Interviewer: The target is a nucleotidyltransferase domain-containing protein from Thermotogota, possibly just one domain of it: MPVRSLDSSVMKWPSKKEIIEALKNWSDELFNDRNTLAVGYFGSYARGNYGVGSDLDVITIIKETNTPFEKRGINWGLFAIPVPVDLLIYTIDEWRKMKKEKSHFALKVEDEVVWLFKKADF

The starting nanobody, numbered sequentially rather than by an antibody scheme, is: EVQLVESGGGLVQTGGSLRLSCTASGSISSFLLMGWYRQVPGTQYELVAGIWKTGRAAYEDSVKGRFTISRDNAKNTLYLQMNSLKPEDTGMYYCAGPSSGFSDPSWGQGTQVTVSS

Where does it sit?

Designer: It covers a largely hydrophobic target patch: helical W26, E29 and L30, strand residues T60, I62 and I89, and loop residues D33, W76, G77 and F79. All structures and outcomes here are computed predictions, untested by experiment.

Interviewer: What happens with L32T, S100R and G101K in the binder?

Designer: L32 in CDR1 rests against target L30 and D33, while the two CDR3 residues have no stable partner. Predicted binding is greatly reduced, and no reliable pose emerges. The three effects cannot be separated.

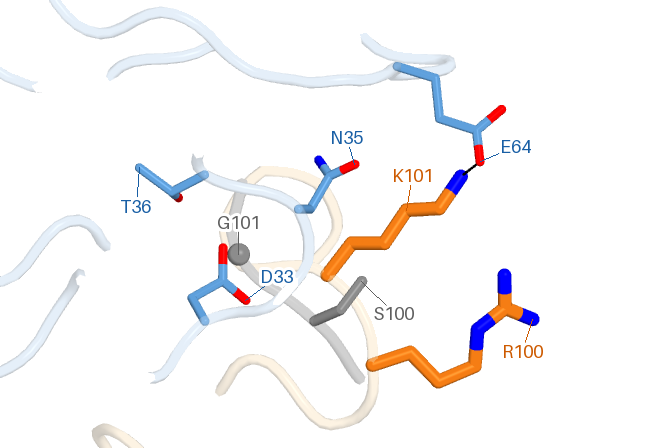
G101K and S100R near target D33, N35 and T36, with old side chains gray, new ones orange and target residues blue. Throughout, dashed lines are the polar contacts of just the one model drawn; the text goes by what most predictions agree on, which may be fewer bonds.

Interviewer: And T54I?

Designer: T54 in CDR2 touches target E29 and hydrogen-bonds to it. Predicted binding is reduced. The placement becomes uncertain, plausibly because isoleucine has no hydroxyl to offer the carboxylate.

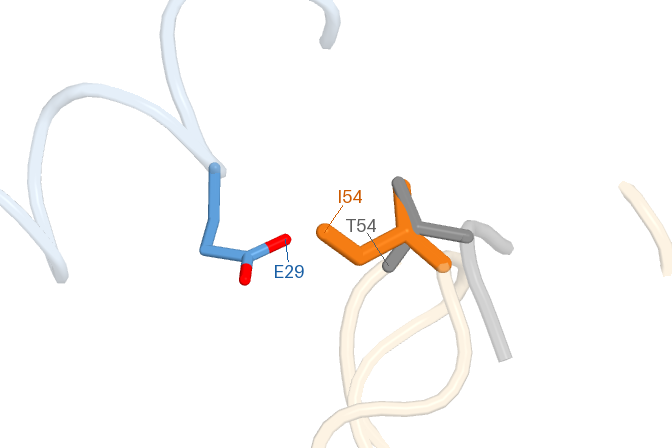
T54I beside target E29.

Interviewer: How about Y59V, G101Q and F102R?

Designer: Y59 in CDR2 grazes target F79, G101 has no steady contact, and F102 in CDR3 nestles among target W26, L30, T60, I62 and I89. This mutant has sharply reduced predicted binding and no dependable pose. A charge in that greasy patch is a likely cause, though not an isolated one.

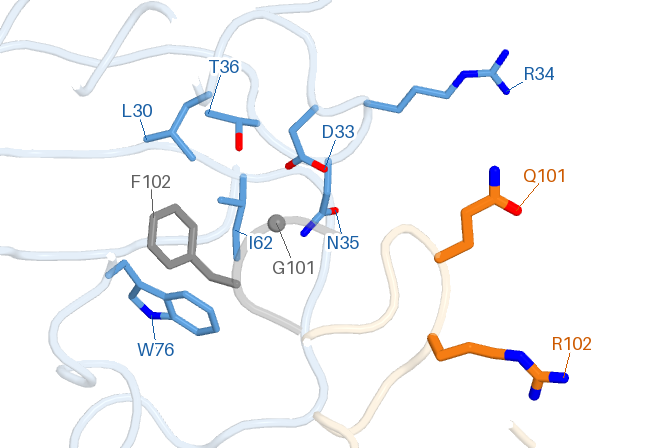
F102R and G101Q overlaid on the earlier pose, near target L30, D33 and I62.

Interviewer: What do T54S, F102L and P105E do?

Designer: T54 and F102 hold the contacts just described, and P105 in CDR3 has no consistent partner. Predicted binding is improved, making this mutant the incumbent, the design that further substitutions build on. S54 keeps the hydrogen bond to target E29, L102 meets target W26 and L30, and E105 lies against target W76. Binder S103 and D104 gain hydrogen bonds to target T65. CDR3 may sit better, but no single substitution can take the credit.

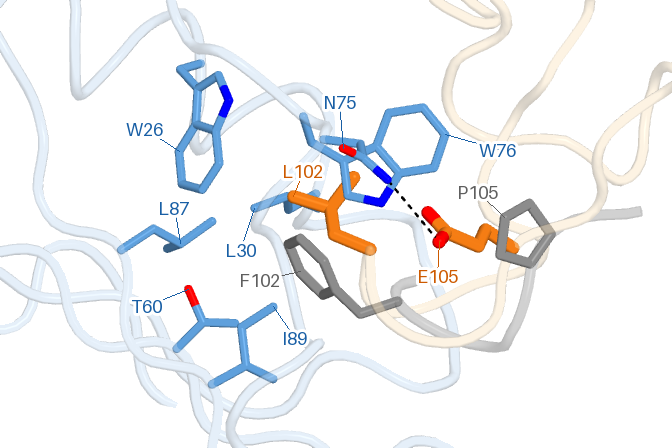
F102L and P105E with target W26, L30 and W76.

Interviewer: What about L32P?

Designer: In the incumbent, L32 leans on target D33. Proline improves predicted binding and is carried forward. It keeps that contact, while binder W52 in CDR2 gains one with target L30. Its ring may steady CDR1 in a useful shape.

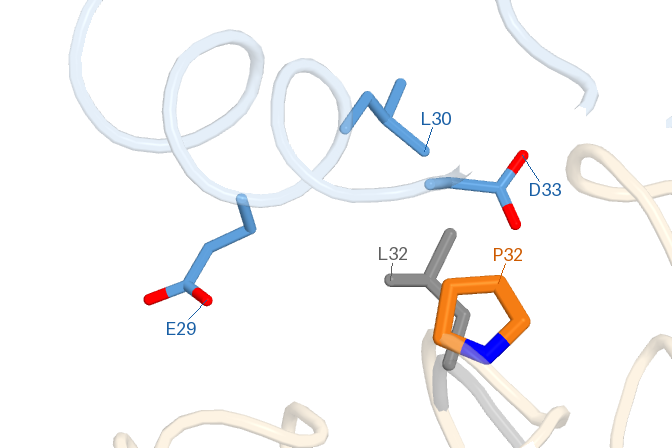
L32P near target E29, L30 and D33.

Interviewer: And Y59T, G97D and S103T together?

Designer: Y59 brushes target F79. In CDR3, G97 skims target W76 and S103 hydrogen-bonds to target T65. Predicted binding is greatly reduced, with no settled pose. Aspartate may fit poorly beside the tryptophan, although the other substitutions could contribute.

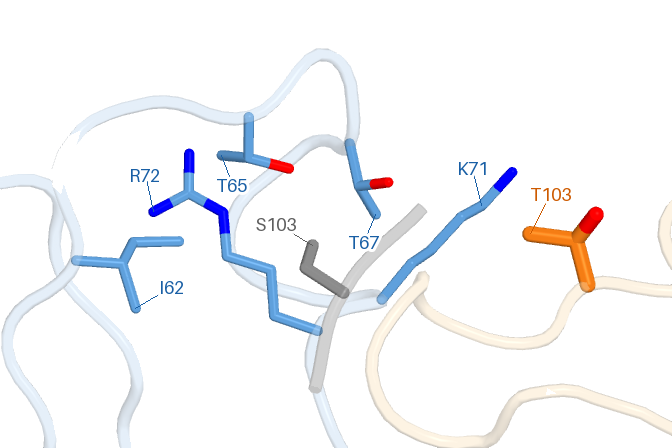
S103T overlaid on the earlier pose, near target T65, T67 and R72.

Interviewer: How does D104E fare?

Designer: D104 in CDR3 hydrogen-bonds along the target loop of T65, N66 and T67, to both side chains and backbone. With glutamate, predicted binding is reduced. E104 hardly engages that loop, and although binder S103 gains contacts there, binder P32, W52 and L102 lose some packing elsewhere. The charge is the same, so the extra length probably spoils the geometry.

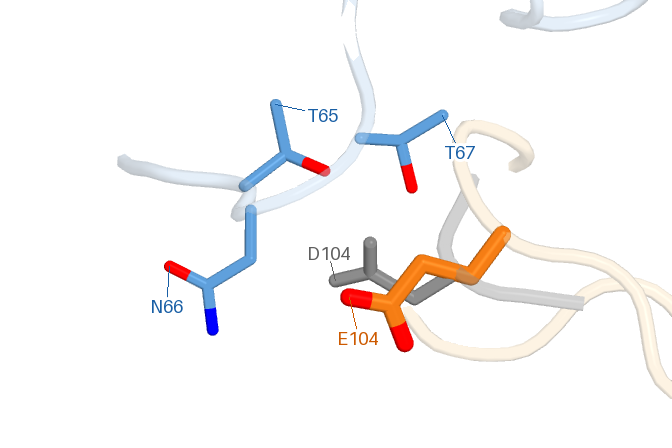
D104E beside target T65, N66 and T67.

Interviewer: What of S54T, S99N and L102F?

Designer: S54 bonds to target E29, S99 in CDR3 has no regular partner, and L102 touches target W26, L30 and W76. Predicted binding is much reduced, leaving no trustworthy pose. Two substitutions restore starting residues, so either S99N or the changed context may be responsible.

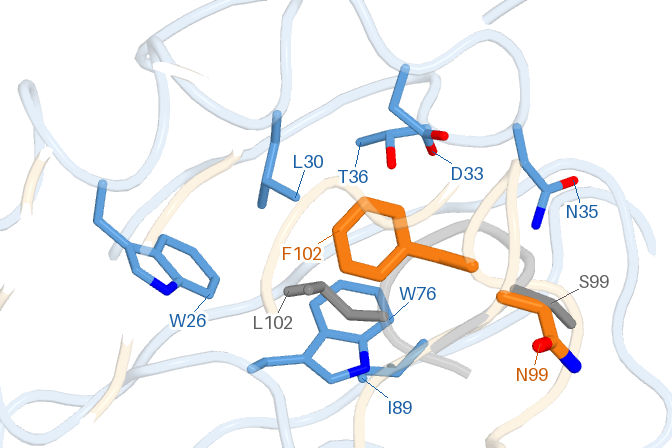
L102F and S99N near target W26, L30, N35 and W76.

Interviewer: And G97F?

Designer: G97 only just reaches target W76. The result is a large reduction in predicted binding, without a reliable placement. As with the aspartate mutant, there may be too little room for the side chain.

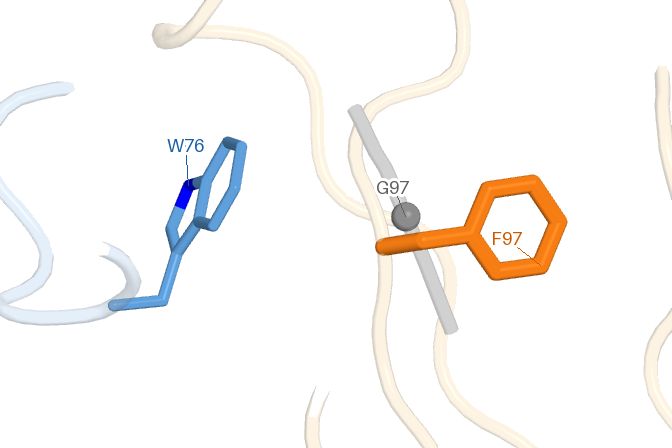
G97F beside target W76.

Interviewer: What happens with A96G, P98T and L102M?

Designer: All three CDR3 residues lie against target W76, with L102 also on target W26 and L30. Predicted binding is essentially unchanged, so the incumbent stays. G96 nearly lets go of the tryptophan, while T98 keeps it. M102 touches target L30 and W76 and forms a backbone hydrogen bond with target G73. Binder S103 and W107 gain packing as D104 loses contacts, so the effects may cancel.

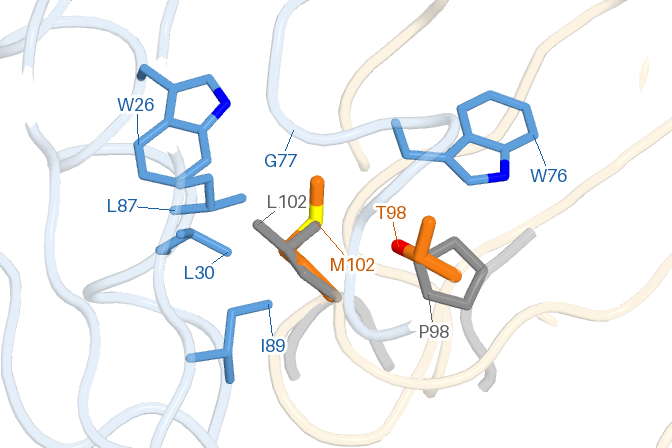
L102M and P98T with target W26, L30 and W76.

Interviewer: How about G101E?

Designer: The G101 backbone now hydrogen-bonds to target D33. Glutamate strongly reduces predicted binding, and no clear pose remains. The loop may need glycine's small size or flexibility, and repulsion from that aspartate could add to the cost.

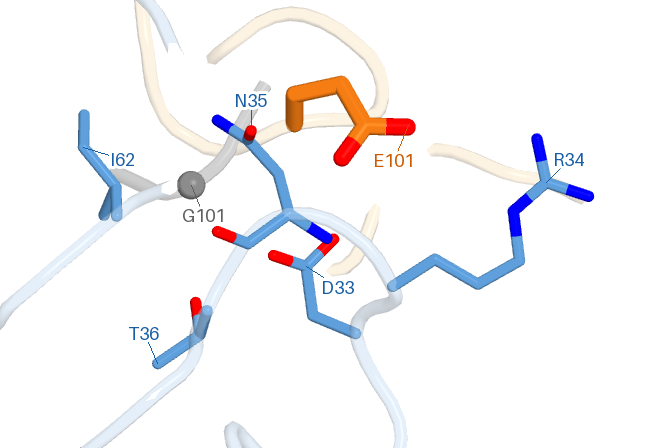
G101E overlaid on the earlier pose, near target D33, R34 and N35.

Interviewer: And L102G?

Designer: L102 bridges target W26, L30 and W76. Predicted binding is greatly reduced, with the pose uncertain. Removing the side chain presumably leaves that hydrophobic patch unfilled.

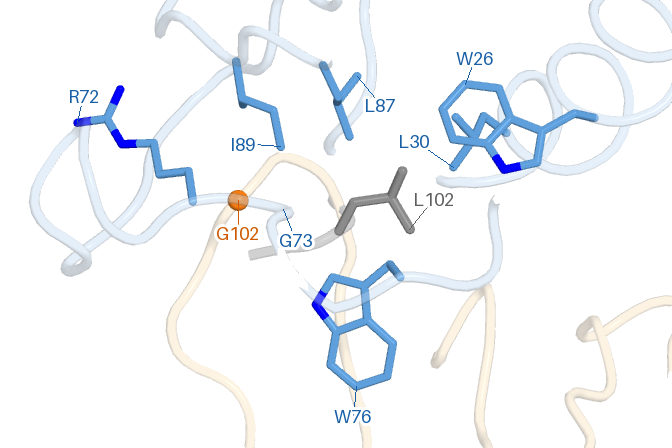
L102G overlaid on the earlier pose, near target W26, L30 and W76.

Interviewer: What does L33W do?

Designer: L33 in CDR1 rests on target W76. Predicted binding is improved, and this mutant becomes the incumbent. W33 spans target W76 and G77, suggesting that a broad ring covers this loop better. Binder W52 trades target L30 for G77. In the binder framework, W107 gains target W76, while Y37 loses target N75.

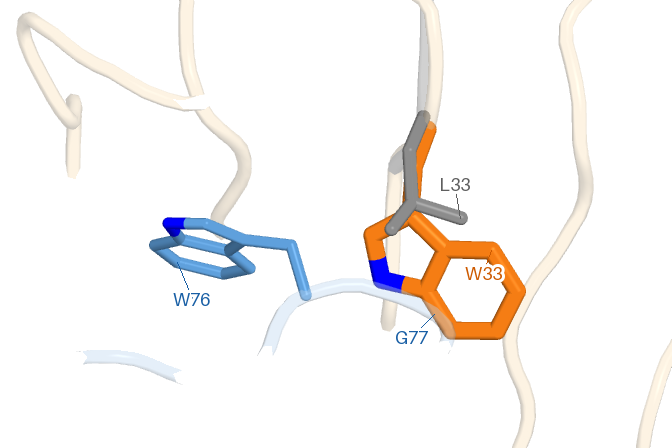
L33W beside target W76 and G77.

Interviewer: And P98K?

Designer: P98 sits against target W76. Lysine leaves predicted binding greatly reduced. It still touches that tryptophan, and binder S103 gains contacts, but binder P32 and W52 lose packing with target L30 and G77 respectively, and binder S100 loses its hydrogen bond to target N35. Since threonine is tolerated in an earlier combination, length or charge may matter more than losing proline.

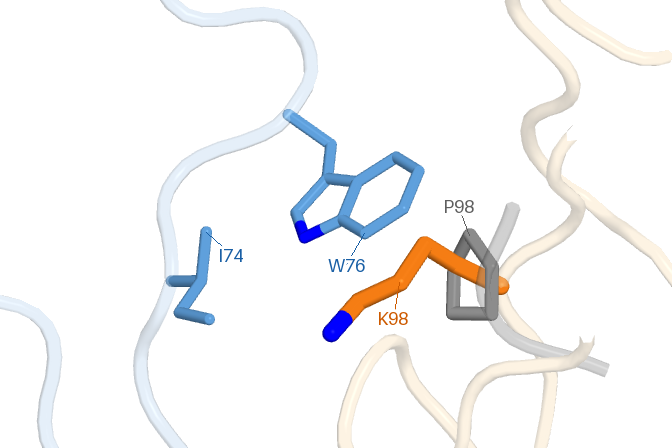
P98K near target I74 and W76.

Interviewer: What about L102G on this incumbent?

Designer: L102 still contacts target W26, L30 and W76. Predicted binding is again sharply reduced, with no dependable pose. Binder W33 apparently cannot make up for the missing side chain.

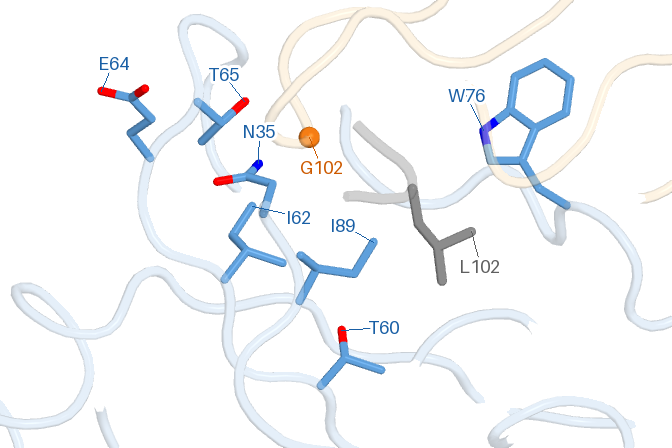
L102G overlaid on the earlier pose, near target I62, W76 and I89.

Interviewer: How do W33L, R56K and L102F fare?

Designer: W33 covers target W76 and G77, and L102 occupies its hydrophobic patch. R56 in CDR2 forms a salt bridge with target E29 and a hydrogen bond to the backbone of target N25. Predicted binding is heavily reduced, and the placement is unresolved. Both mutants restoring F102 fare badly, hinting that the altered CDR3 prefers leucine, but neither isolates it.

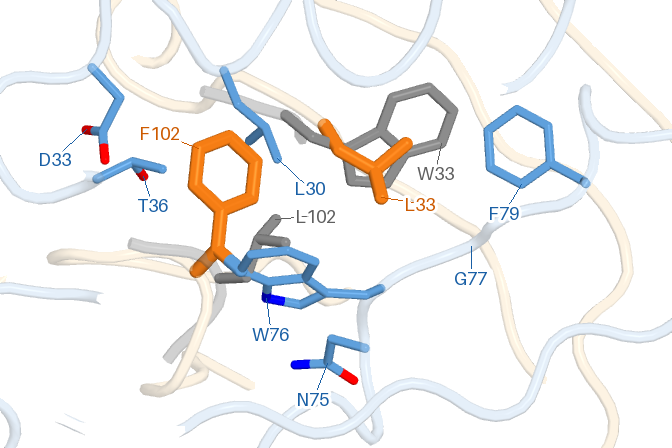
L102F and W33L near target L30, W76 and G77.

Interviewer: And G101S?

Designer: G101 bonds through its backbone to target D33. Serine greatly reduces predicted binding. The pose shifts, and S101 merely grazes target N35 and T65. Binder W33 and Y37 pick up target N75, while binder P32, Y37 and R56 lose target L30, W76 and N25 respectively. That a small, neutral residue costs so much suggests a need for glycine itself.

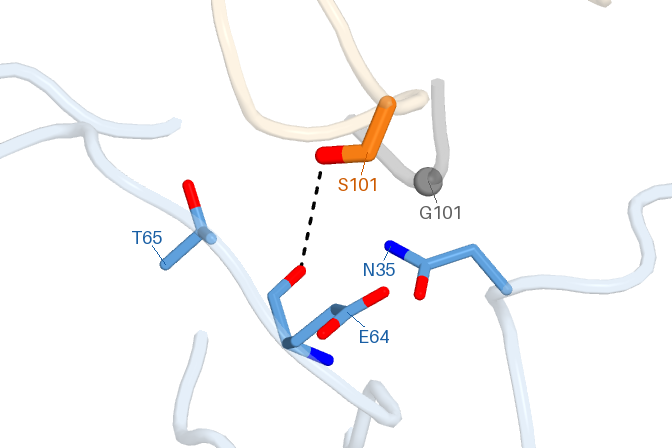
G101S near target N35, E64 and T65, with the old binder overlaid on the new pose.

Interviewer: Which design comes out best overall?

Designer: The one carrying L32P, L33W, T54S, F102L and P105E. Its predicted binding is greatly improved over the start, and its interface is modelled with confidence: EVQLVESGGGLVQTGGSLRLSCTASGSISSFPWMGWYRQVPGTQYELVAGIWKSGRAAYEDSVKGRFTISRDNAKNTLYLQMNSLKPEDTGMYYCAGPSSGLSDESWGQGTQVTVSS

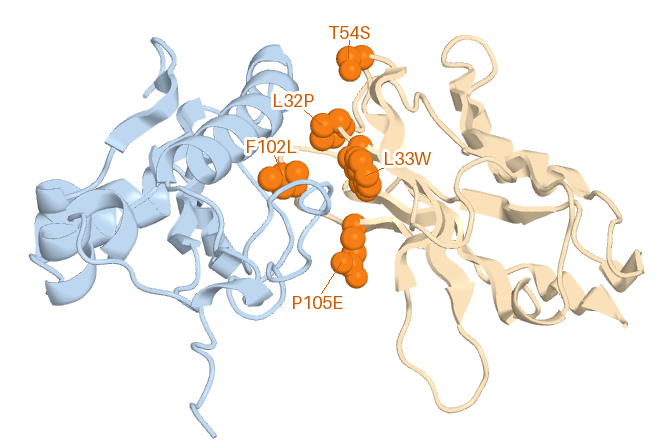
The final complex, with the target pale blue, the binder pale orange and side chains differing from the start as orange spheres.

Interviewer: So what does this target want from a binder?

Designer: The predictions favor hydrophobic cover for target W26, L30 and W76. On the binder, that means tryptophan at 33, a compact residue at 98 and leucine, or perhaps methionine, at 102, supported by proline at 32. Binder W52 adds packing, as does framework L47 on target F79, though neither is varied.

Around that core, they favor precise polar contacts: a small hydroxyl side chain at binder 54, alongside R56, for target E29; glycine at 101 for target D33; and aspartate at 104 for target T65 to T67. They disfavor bulk at binder 97, lysine at 98, isoleucine at 54, replacing G101, stripping the side chain from 102 and lengthening the one at 104.